Student: A histidine on one of the target's strands sits amid aromatic side chains from the antibody. What are these proteins?

Tutor: The target is a RimJ/RimL family protein N-acetyltransferase from Eubacteriales, and the binder is an antibody Fv. All structures and binding effects here are computed and would need checking by experiment.

Student: Here is the target: MLRLRPFKPCDAQCVAQWCKDKDVYNKWGGMLIGEFPLSADDINKVYFEKNGHCEEPDNFYPMVAFDESGVVGHFIMRYIHGDNRVLRFGWVIVDNTKRGKRIGQNMLSLGLKYAFEILGVAEVTIGVFENNIPARKCYTSIGFHESPNIPAHMSEVDGEQWNTLELIITKEEFEKE

And the starting Fv, numbered sequentially along each chain: VH: QVQLVQSGAEVKKPGSSVKVSCKASGGTFILYDLSWVRQAPGQGLEWMGWINIVTGITNYAQKFQGRVIITADESSNTAYMELNSLKSEDTAVYYCAKIFWIQKFKKGGSDFEVKTIWGQGTMVTVSS VL: DIVLTQTPLSLPVSLGDQASISCRSSQSPPPIYGYPPLHWYLQKPGQSPKLLIYKVSDRASGVPDRFSGSGSGTDFTLKISRVEAEDLGVYFCSQSGRYQMITFGAGTKLELK

Folding the sequences together gives this model.
Amino acid sequence: MLRLRPFKPCDAQCVAQWCKDKDVYNKWGGMLIGEFPLSADDINKVYFEKNGHCEEPDNFYPMVAFDESGVVGHFIMRYIHGDNRVLRFGWVIVDNTKRGKRIGQNMLSLGLKYAFEILGVAEVTIGVFENNIPARKCYTSIGFHESPNIPAHMSEVDGEQWNTLELIITKEEFEKE
Amino acid sequence: QVQLVQSGAEVKKPGSSVKVSCKASGGTFILYDLSWVRQAPGQGLEWMGWINIVTGITNYAQKFQGRVIITADESSNTAYMELNSLKSEDTAVYYCAKIFWIQKFKKGGSDFEVKTIWGQGTMVTVSS
Amino acid sequence: DIVLTQTPLSLPVSLGDQASISCRSSQSPPPIYGYPPLHWYLQKPGQSPKLLIYKVSDRASGVPDRFSGSGSGTDFTLKISRVEAEDLGVYFCSQSGRYQMITFGAGTKLELK
Repeated sequence: MLRLRPFKPCDAQCVAQWCKDKDVYNKWGGMLIGEFPLSADDINKVYFEKNGHCEEPDNFYPMVAFDESGVVGHFIMRYIHGDNRVLRFGWVIVDNTKRGKRIGQNMLSLGLKYAFEILGVAEVTIGVFENNIPARKCYTSIGFHESPNIPAHMSEVDGEQWNTLELIITKEEFEKE
Repeated sequence: QVQLVQSGAEVKKPGSSVKVSCKASGGTFILYDLSWVRQAPGQGLEWMGWINIVTGITNYAQKFQGRVIITADESSNTAYMELNSLKSEDTAVYYCAKIFWIQKFKKGGSDFEVKTIWGQGTMVTVSS
Repeated sequence: DIVLTQTPLSLPVSLGDQASISCRSSQSPPPIYGYPPLHWYLQKPGQSPKLLIYKVSDRASGVPDRFSGSGSGTDFTLKISRVEAEDLGVYFCSQSGRYQMITFGAGTKLELK
């Protein structure tokens, strides 16, 4: 049975392990945390000493998903600056040894339920690299779609130009299923 | 370097339609979205609308709702703007333009650079 | 709907003068990616507009440091510390908004006296 809880410093070693592949590191946005290969200390420094790079204090909510086997997934939540009705998911990653078990979909579905039913937000957003096909399929399968309001942006990753798509799901859309 | 190349000038009669093309070329960069902006002689810039070239989703300025149709052909990286029921006040240079938001990664977070590319413009003259 | 009001509409100068152009927004521009999406363009005769300043105060690549942008809230300013001949033309402020809408000011023509 999959559950969510707040991220603890001891969880960082799981995330570092999942990011040992350079392609996973790049598509996860690991360059915002530290150089490849990432360490648990790199992750904990950014999350707990640098407020996850959030400008606003107390606006970084890292979470883990766990089951009987232990920690199996991770994502973060933060409110959009100046608008507490909009929550953003980010830094989504799962244990890649458990493929085919829908951990990403189930984890984020629990996150959406918490966002809409407990936090009472109107919208949830998430960014994803255009070339990250597995993540895009995961997000669209649970109701995310491209935002008409937030333009895509470009990033330079290892000398290449990657597009980041902005995806959204509204409370109304989530409630309709 | 990416360029936006537009179709040539057109002379039209009132009540007719015009369709202007805009093709992205140069390198392997694929245009994701595009805006259309016009400028009447001696006047300022006026946004007409925007299209996501991949999905075909559009957004039009209210002034042009019902008269403008923006379409795209993703395979040729080309967008089109059609303006119907032309009037003399539609005489203008029509531009396609793209605003790029470019994330720059760094250890302390990220910053955004903005760049723009404009087509060369297409003169559309509406006269009887 | 946001309206951008530029003043003056015409700015006669001598080469070497300081120049200052105002752009007032009817509402504070909503941020995009956490930044005010207020930009300045220069359009020279017979050319497409070119980006000069983005995010209120950042110079686009190749733009000389005699150009500076400033402002906050609803009031924004473009300054040229010493006008050169290649600076002549029409200056537009613009704002990127919701639904990928772009709003332009009416323009300010910088011209010789």

Where do they meet?

Tutor: The histidine is target His153. Heavy CDR-H3 forms backbone hydrogen bonds with neighbouring Met154, light CDR-L1 covers Pro151, and heavy Tyr32 and Asn52 reach Glu146.

Student: What does the first trial, heavy Q103L + light Y33R, do?

Tutor: Predicted binding is much weaker. Heavy Gln103 originally hydrogen-bonds to target His153 and Ser155, and light Tyr33 to His153 and the Pro151 backbone. The mutant cannot be placed reliably, so its contacts are unknown.

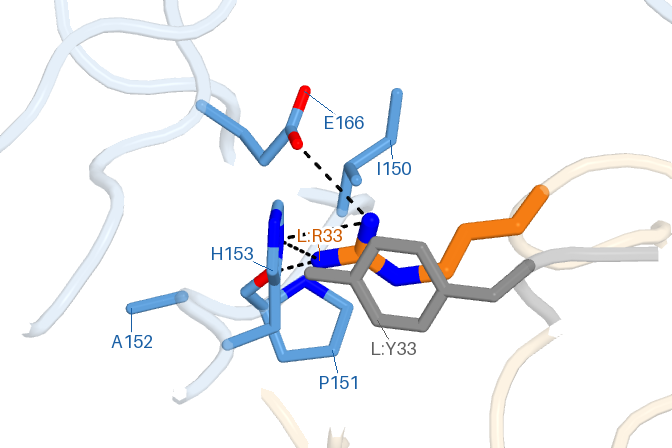
Light Y33R near target Pro151 and His153, with the old side chain gray, the new orange and target residues blue. Only one of the repeated predictions is pictured each time, with dashes for its possible hydrogen bonds; the discussion ignores those that don't recur across predictions.

Student: And heavy W101Y + light Y33D?

Tutor: It comes out far behind in the prediction, again without a dependable placement. Both original rings lie against target Pro151 and His153, so shrinking one and swapping the other for a charge plausibly removes too much cover.

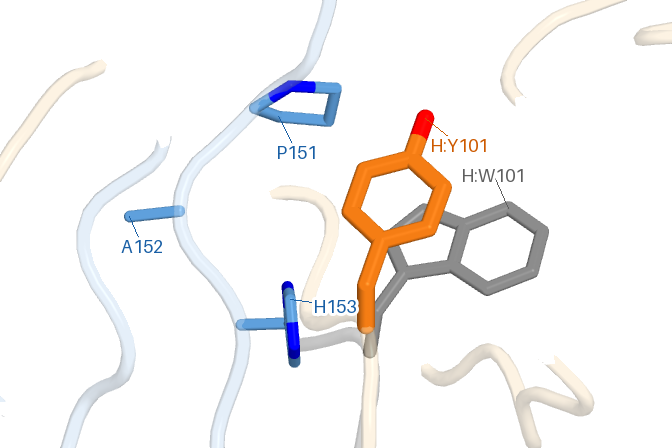
Heavy W101Y beside target Pro151, Ala152 and His153.

Student: Heavy W101V + Q103H?

Tutor: Predicted binding is greatly reduced, and the arrangement is uncertain. Both positions normally pair with the target's Met154 backbone, and valine lacks tryptophan's broad face, but either mutation could be responsible.

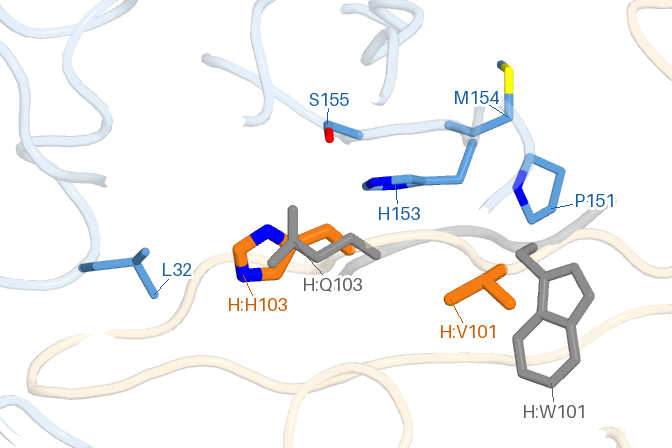
Heavy W101V + Q103H near target Pro151, His153, Met154 and Ser155.

Student: What about heavy Q103M + light Q100R?

Tutor: The modelled interaction gets stronger, making this the working design. Methionine gives up glutamine's side-chain hydrogen bonds but still rests against target His153 and Ser155. Light Arg100 keeps the Pro151 contact and adds hydrogen bonds to the Ser147 and Pro148 backbone. Light Tyr99 also gains a backbone bond to Asn149, while heavy Tyr32 switches from Glu146 to Glu130. Neither mutation can take sole credit.

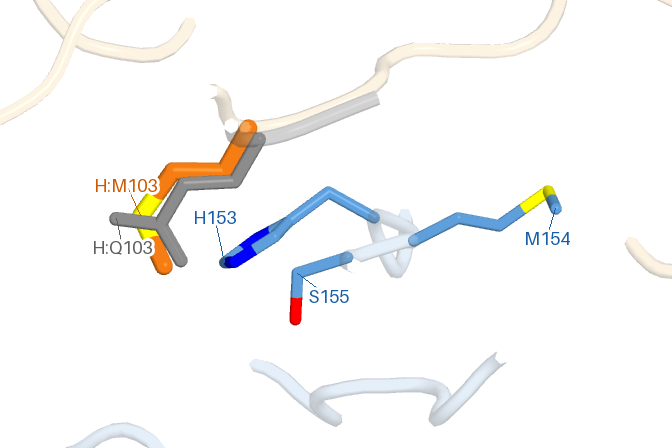
Heavy Q103M alongside target His153, Met154 and Ser155.

Student: Heavy Y32R + V54T?

Tutor: This pair comes out ahead in the prediction and becomes the working design. Where tyrosine hydrogen-bonded to target Glu130, arginine forms salt bridges with both Glu130 and Glu146, suggesting that positive charge suits this acidic patch. Heavy Thr54, in CDR-H2, grazes Glu146, where valine had no lasting contact. Light Arg100 loses its new hydrogen bonds.

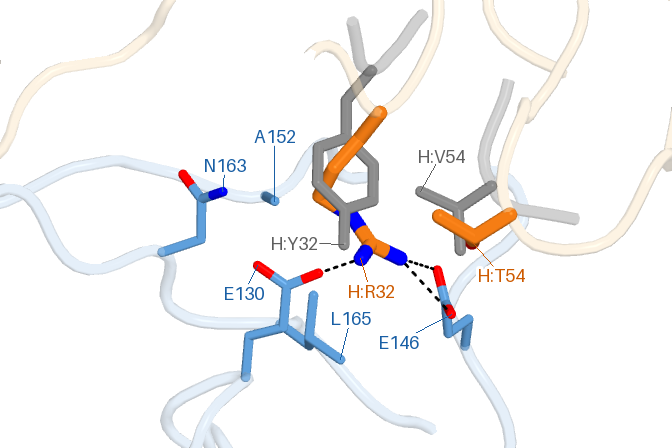
Heavy Y32R + V54T near target Glu130, Glu146, Asn163 and Leu165.

Student: Heavy M103Y + light Y33R?

Tutor: Predicted binding is far weaker. Heavy Tyr103 retains methionine's contacts, but light Arg33 disengages, and light Ile32 leaves target Pro151. That points toward the missing light-chain ring.

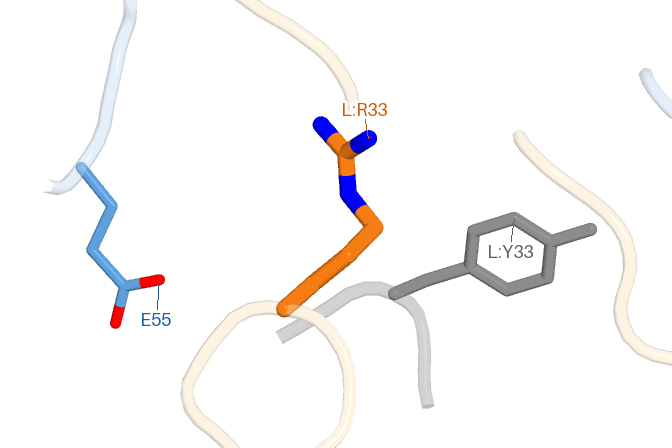
Light Y33R with target Glu55, the old binder laid onto the new pose.

Student: How does heavy G108A + light I32L fare?

Tutor: The modelled interaction gets weaker. Alanine just brushes target His53, and leucine meets Pro151 as isoleucine did. However, heavy Trp101 loses Pro151 and His153, and light Tyr33 loses its His153 hydrogen bond. Added contacts from heavy Ile102 and Phe105 apparently cannot compensate.

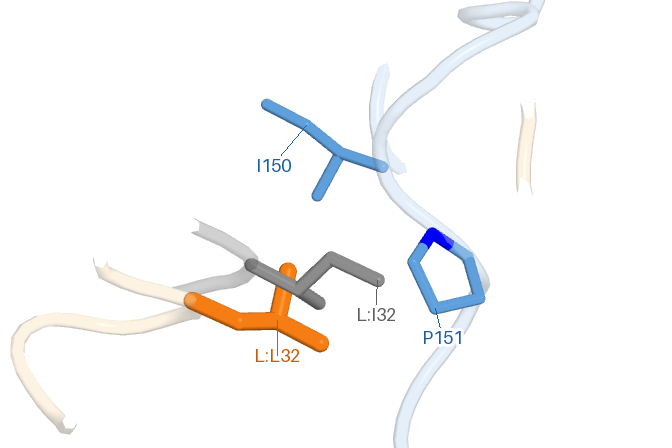
Light I32L beside target Ile150 and Pro151.

Student: Heavy F29R + R32Y?

Tutor: Predicted binding is reduced. Heavy Arg29 forms a salt bridge with target Glu130 but abandons phenylalanine's Met154 contact. The restored Tyr32 only hydrogen-bonds to Glu130. Where the positive charge sits in CDR-H1 seems to matter.

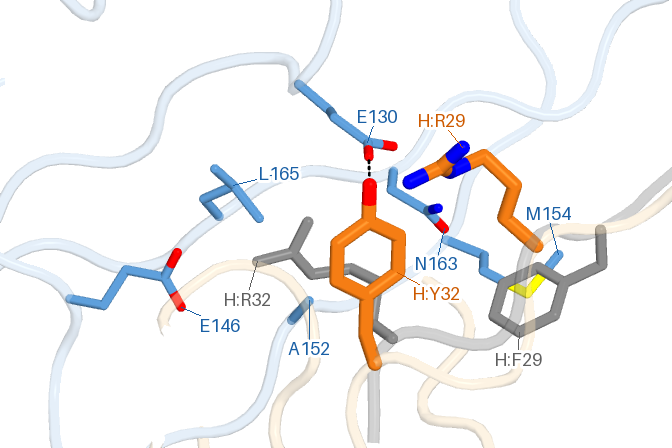
Heavy F29R + R32Y near target Glu130, Glu146 and Met154.

Student: Heavy F29W + light I32L?

Tutor: It falls far behind in the prediction. Tryptophan fails to keep target Met154. Leucine touches Ile150 as well as Pro151, yet heavy Trp101 again loses Pro151 and His153. That recurrence suggests the altered branching at light 32 unsettles nearby packing.

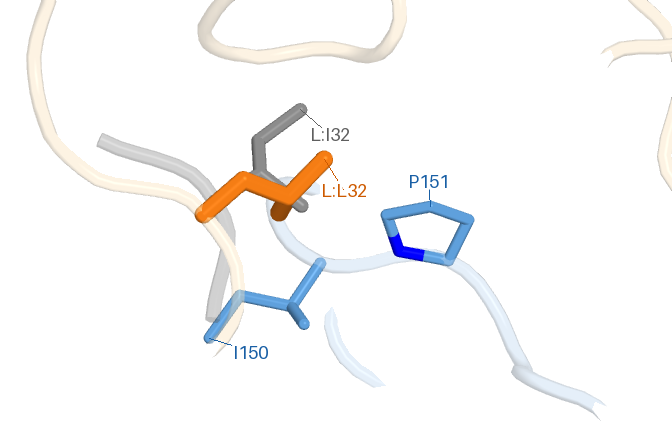
Light I32L against target Ile150 and Pro151.

Student: Heavy M103W + light Y33K?

Tutor: Predicted binding is weaker. Lysine preserves tyrosine's hydrogen bonds and forms a salt bridge with target Glu166, but loses Ile150. Tryptophan keeps His153 and loses Ser155. Polar bonds alone may not replace a ring's fit.

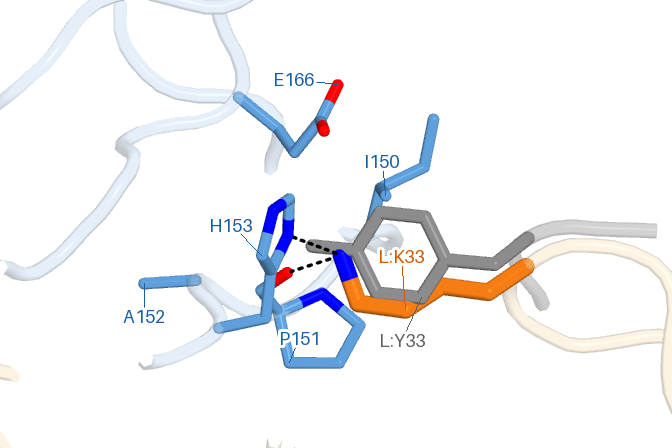
Light Y33K among target Ile150, Pro151, His153 and Glu166.

Student: Heavy N52K + I102V?

Tutor: This comes out behind in the prediction. Lysine turns asparagine's hydrogen bond to target Glu146 into a salt bridge, and valine, like isoleucine, only skims Met154. Meanwhile heavy Arg32 loses Leu165 and light Tyr33 no longer lies against Pro151, perhaps outweighing the new charge pair.

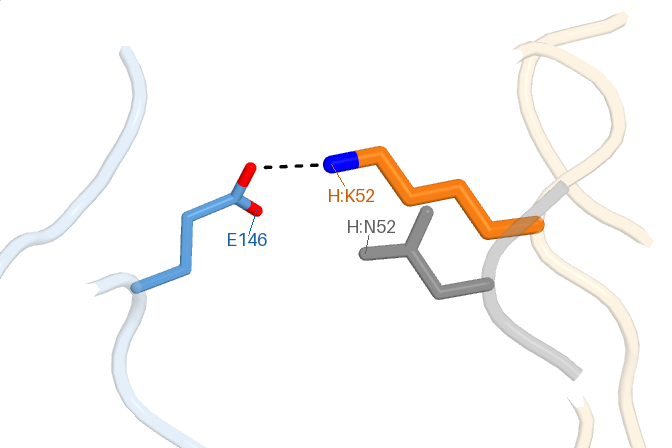
Heavy N52K facing target Glu146.

Student: Heavy N52Q + light R100T?

Tutor: The modelled interaction gets much weaker. The longer glutamine bonds to the target's Ser147 backbone instead of Glu146, which heavy Thr54 picks up. The short light Thr100 loses Pro151, and heavy Trp101 slips off Pro151 and His153, so the centre appears loosened.

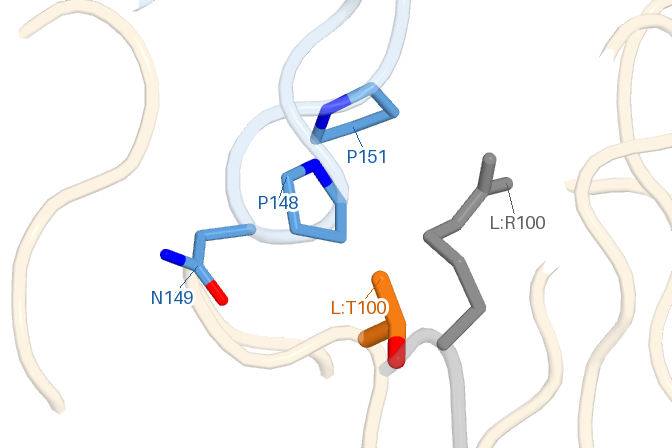
Light R100T near target Pro148, Asn149 and Pro151.

Student: Heavy I30K + G108L?

Tutor: Predicted binding is essentially unchanged. Lysine drops isoleucine's faint contact with target Asn163, and leucine gains an equally faint one with Glu49. Both positions look peripheral.

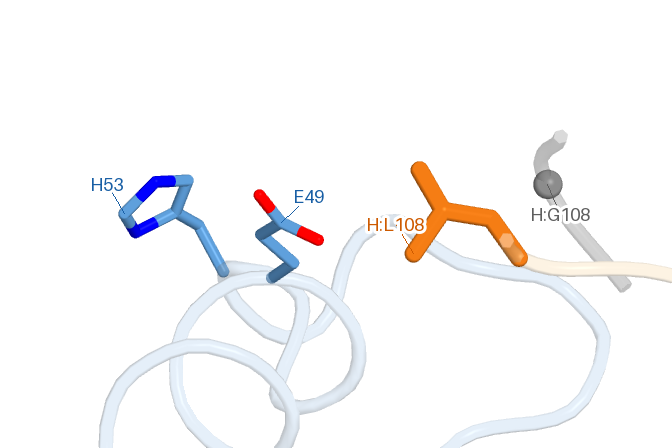
Heavy G108L near target Glu49 and His53.

Student: Light Y33E + Y99R?

Tutor: Predicted binding is sharply reduced. The antibody shifts, and Glu33 leaves the target's Pro151 and His153, merely grazing Ile80 and Arg88. Repulsion from Glu166 may contribute. Arg99 loses tyrosine's close contact with Pro148 and the backbone bond to Asn149.

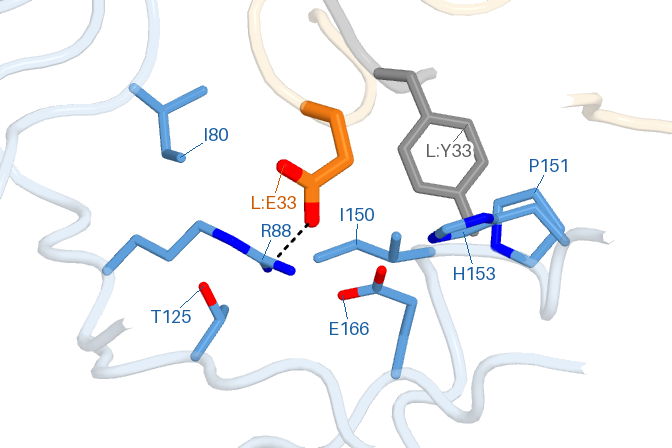
Light Y33E with target Ile80, Arg88, Pro151, His153 and Glu166.

Student: Heavy M103L + G109N?

Tutor: The prediction comes out about level. Leucine loses target Ser155 but keeps His153 and the Met154 backbone bond, while position 109 stays out of contact. Leucine's tolerance here suggests light Y33R was the larger problem in the first trial.

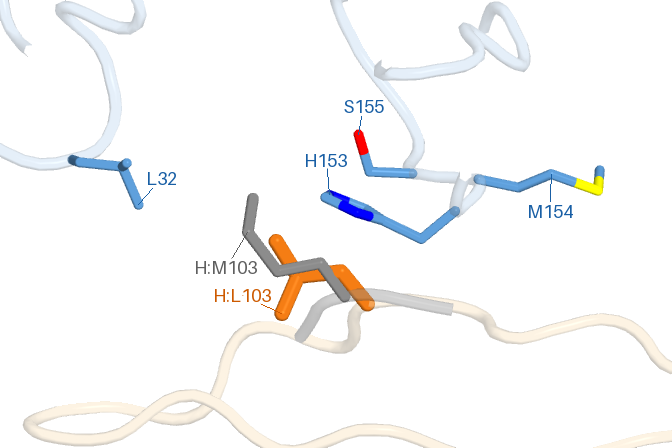
Heavy M103L beside target His153, Met154 and Ser155.

Student: Heavy F29L + T54K?

Tutor: Predicted binding stays about the same. Leucine takes over phenylalanine's contact with target Met154, so an aromatic ring seems optional there. Lysine trades a marginal touch on Glu146 for one on Glu130, without a salt bridge.

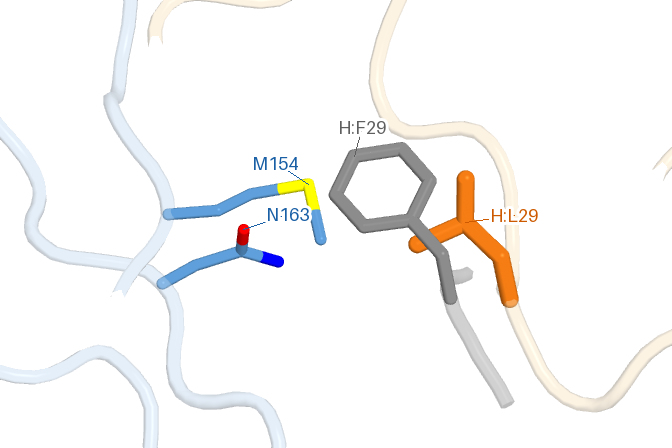
Heavy F29L near target Met154 and Asn163.

Student: Which design is best overall?

Tutor: The one carrying heavy Y32R + V54T + Q103M and light Q100R. Its predicted binding is far stronger than at the start, with a confidently modelled interface.

Its sequence is: VH: QVQLVQSGAEVKKPGSSVKVSCKASGGTFILRDLSWVRQAPGQGLEWMGWINITTGITNYAQKFQGRVIITADESSNTAYMELNSLKSEDTAVYYCAKIFWIMKFKKGGSDFEVKTIWGQGTMVTVSS VL: DIVLTQTPLSLPVSLGDQASISCRSSQSPPPIYGYPPLHWYLQKPGQSPKLLIYKVSDRASGVPDRFSGSGSGTDFTLKISRVEAEDLGVYFCSQSGRYRMITFGAGTKLELK

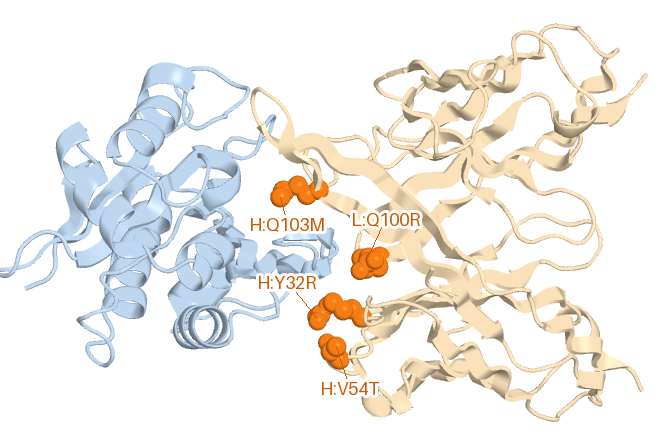
The final complex, with the target pale blue, the binder pale orange and side chains differing from the start as orange spheres.

Student: So what does this target want?

Tutor: The predictions favor aromatic cover over target Pro151 and His153 from light Tyr33 and heavy Trp101, flanked by light Ile32 and Arg100. They favor backbone pairing with Met154 through heavy 101 and 103, and with Asn149 through light Tyr99. Heavy 103 suits methionine or leucine, and heavy 29 phenylalanine or leucine. The acidic Glu130 and Glu146 suit arginine at heavy 32, with Asn52 alongside.

Although mutations came in pairs, the pattern argues against charges at light 33, leucine at light 32, smaller residues at heavy 101, tryptophan at heavy 29 or 103, and longer side chains at heavy 52. Above all, avoid gaining a salt bridge at the expense of the central packing.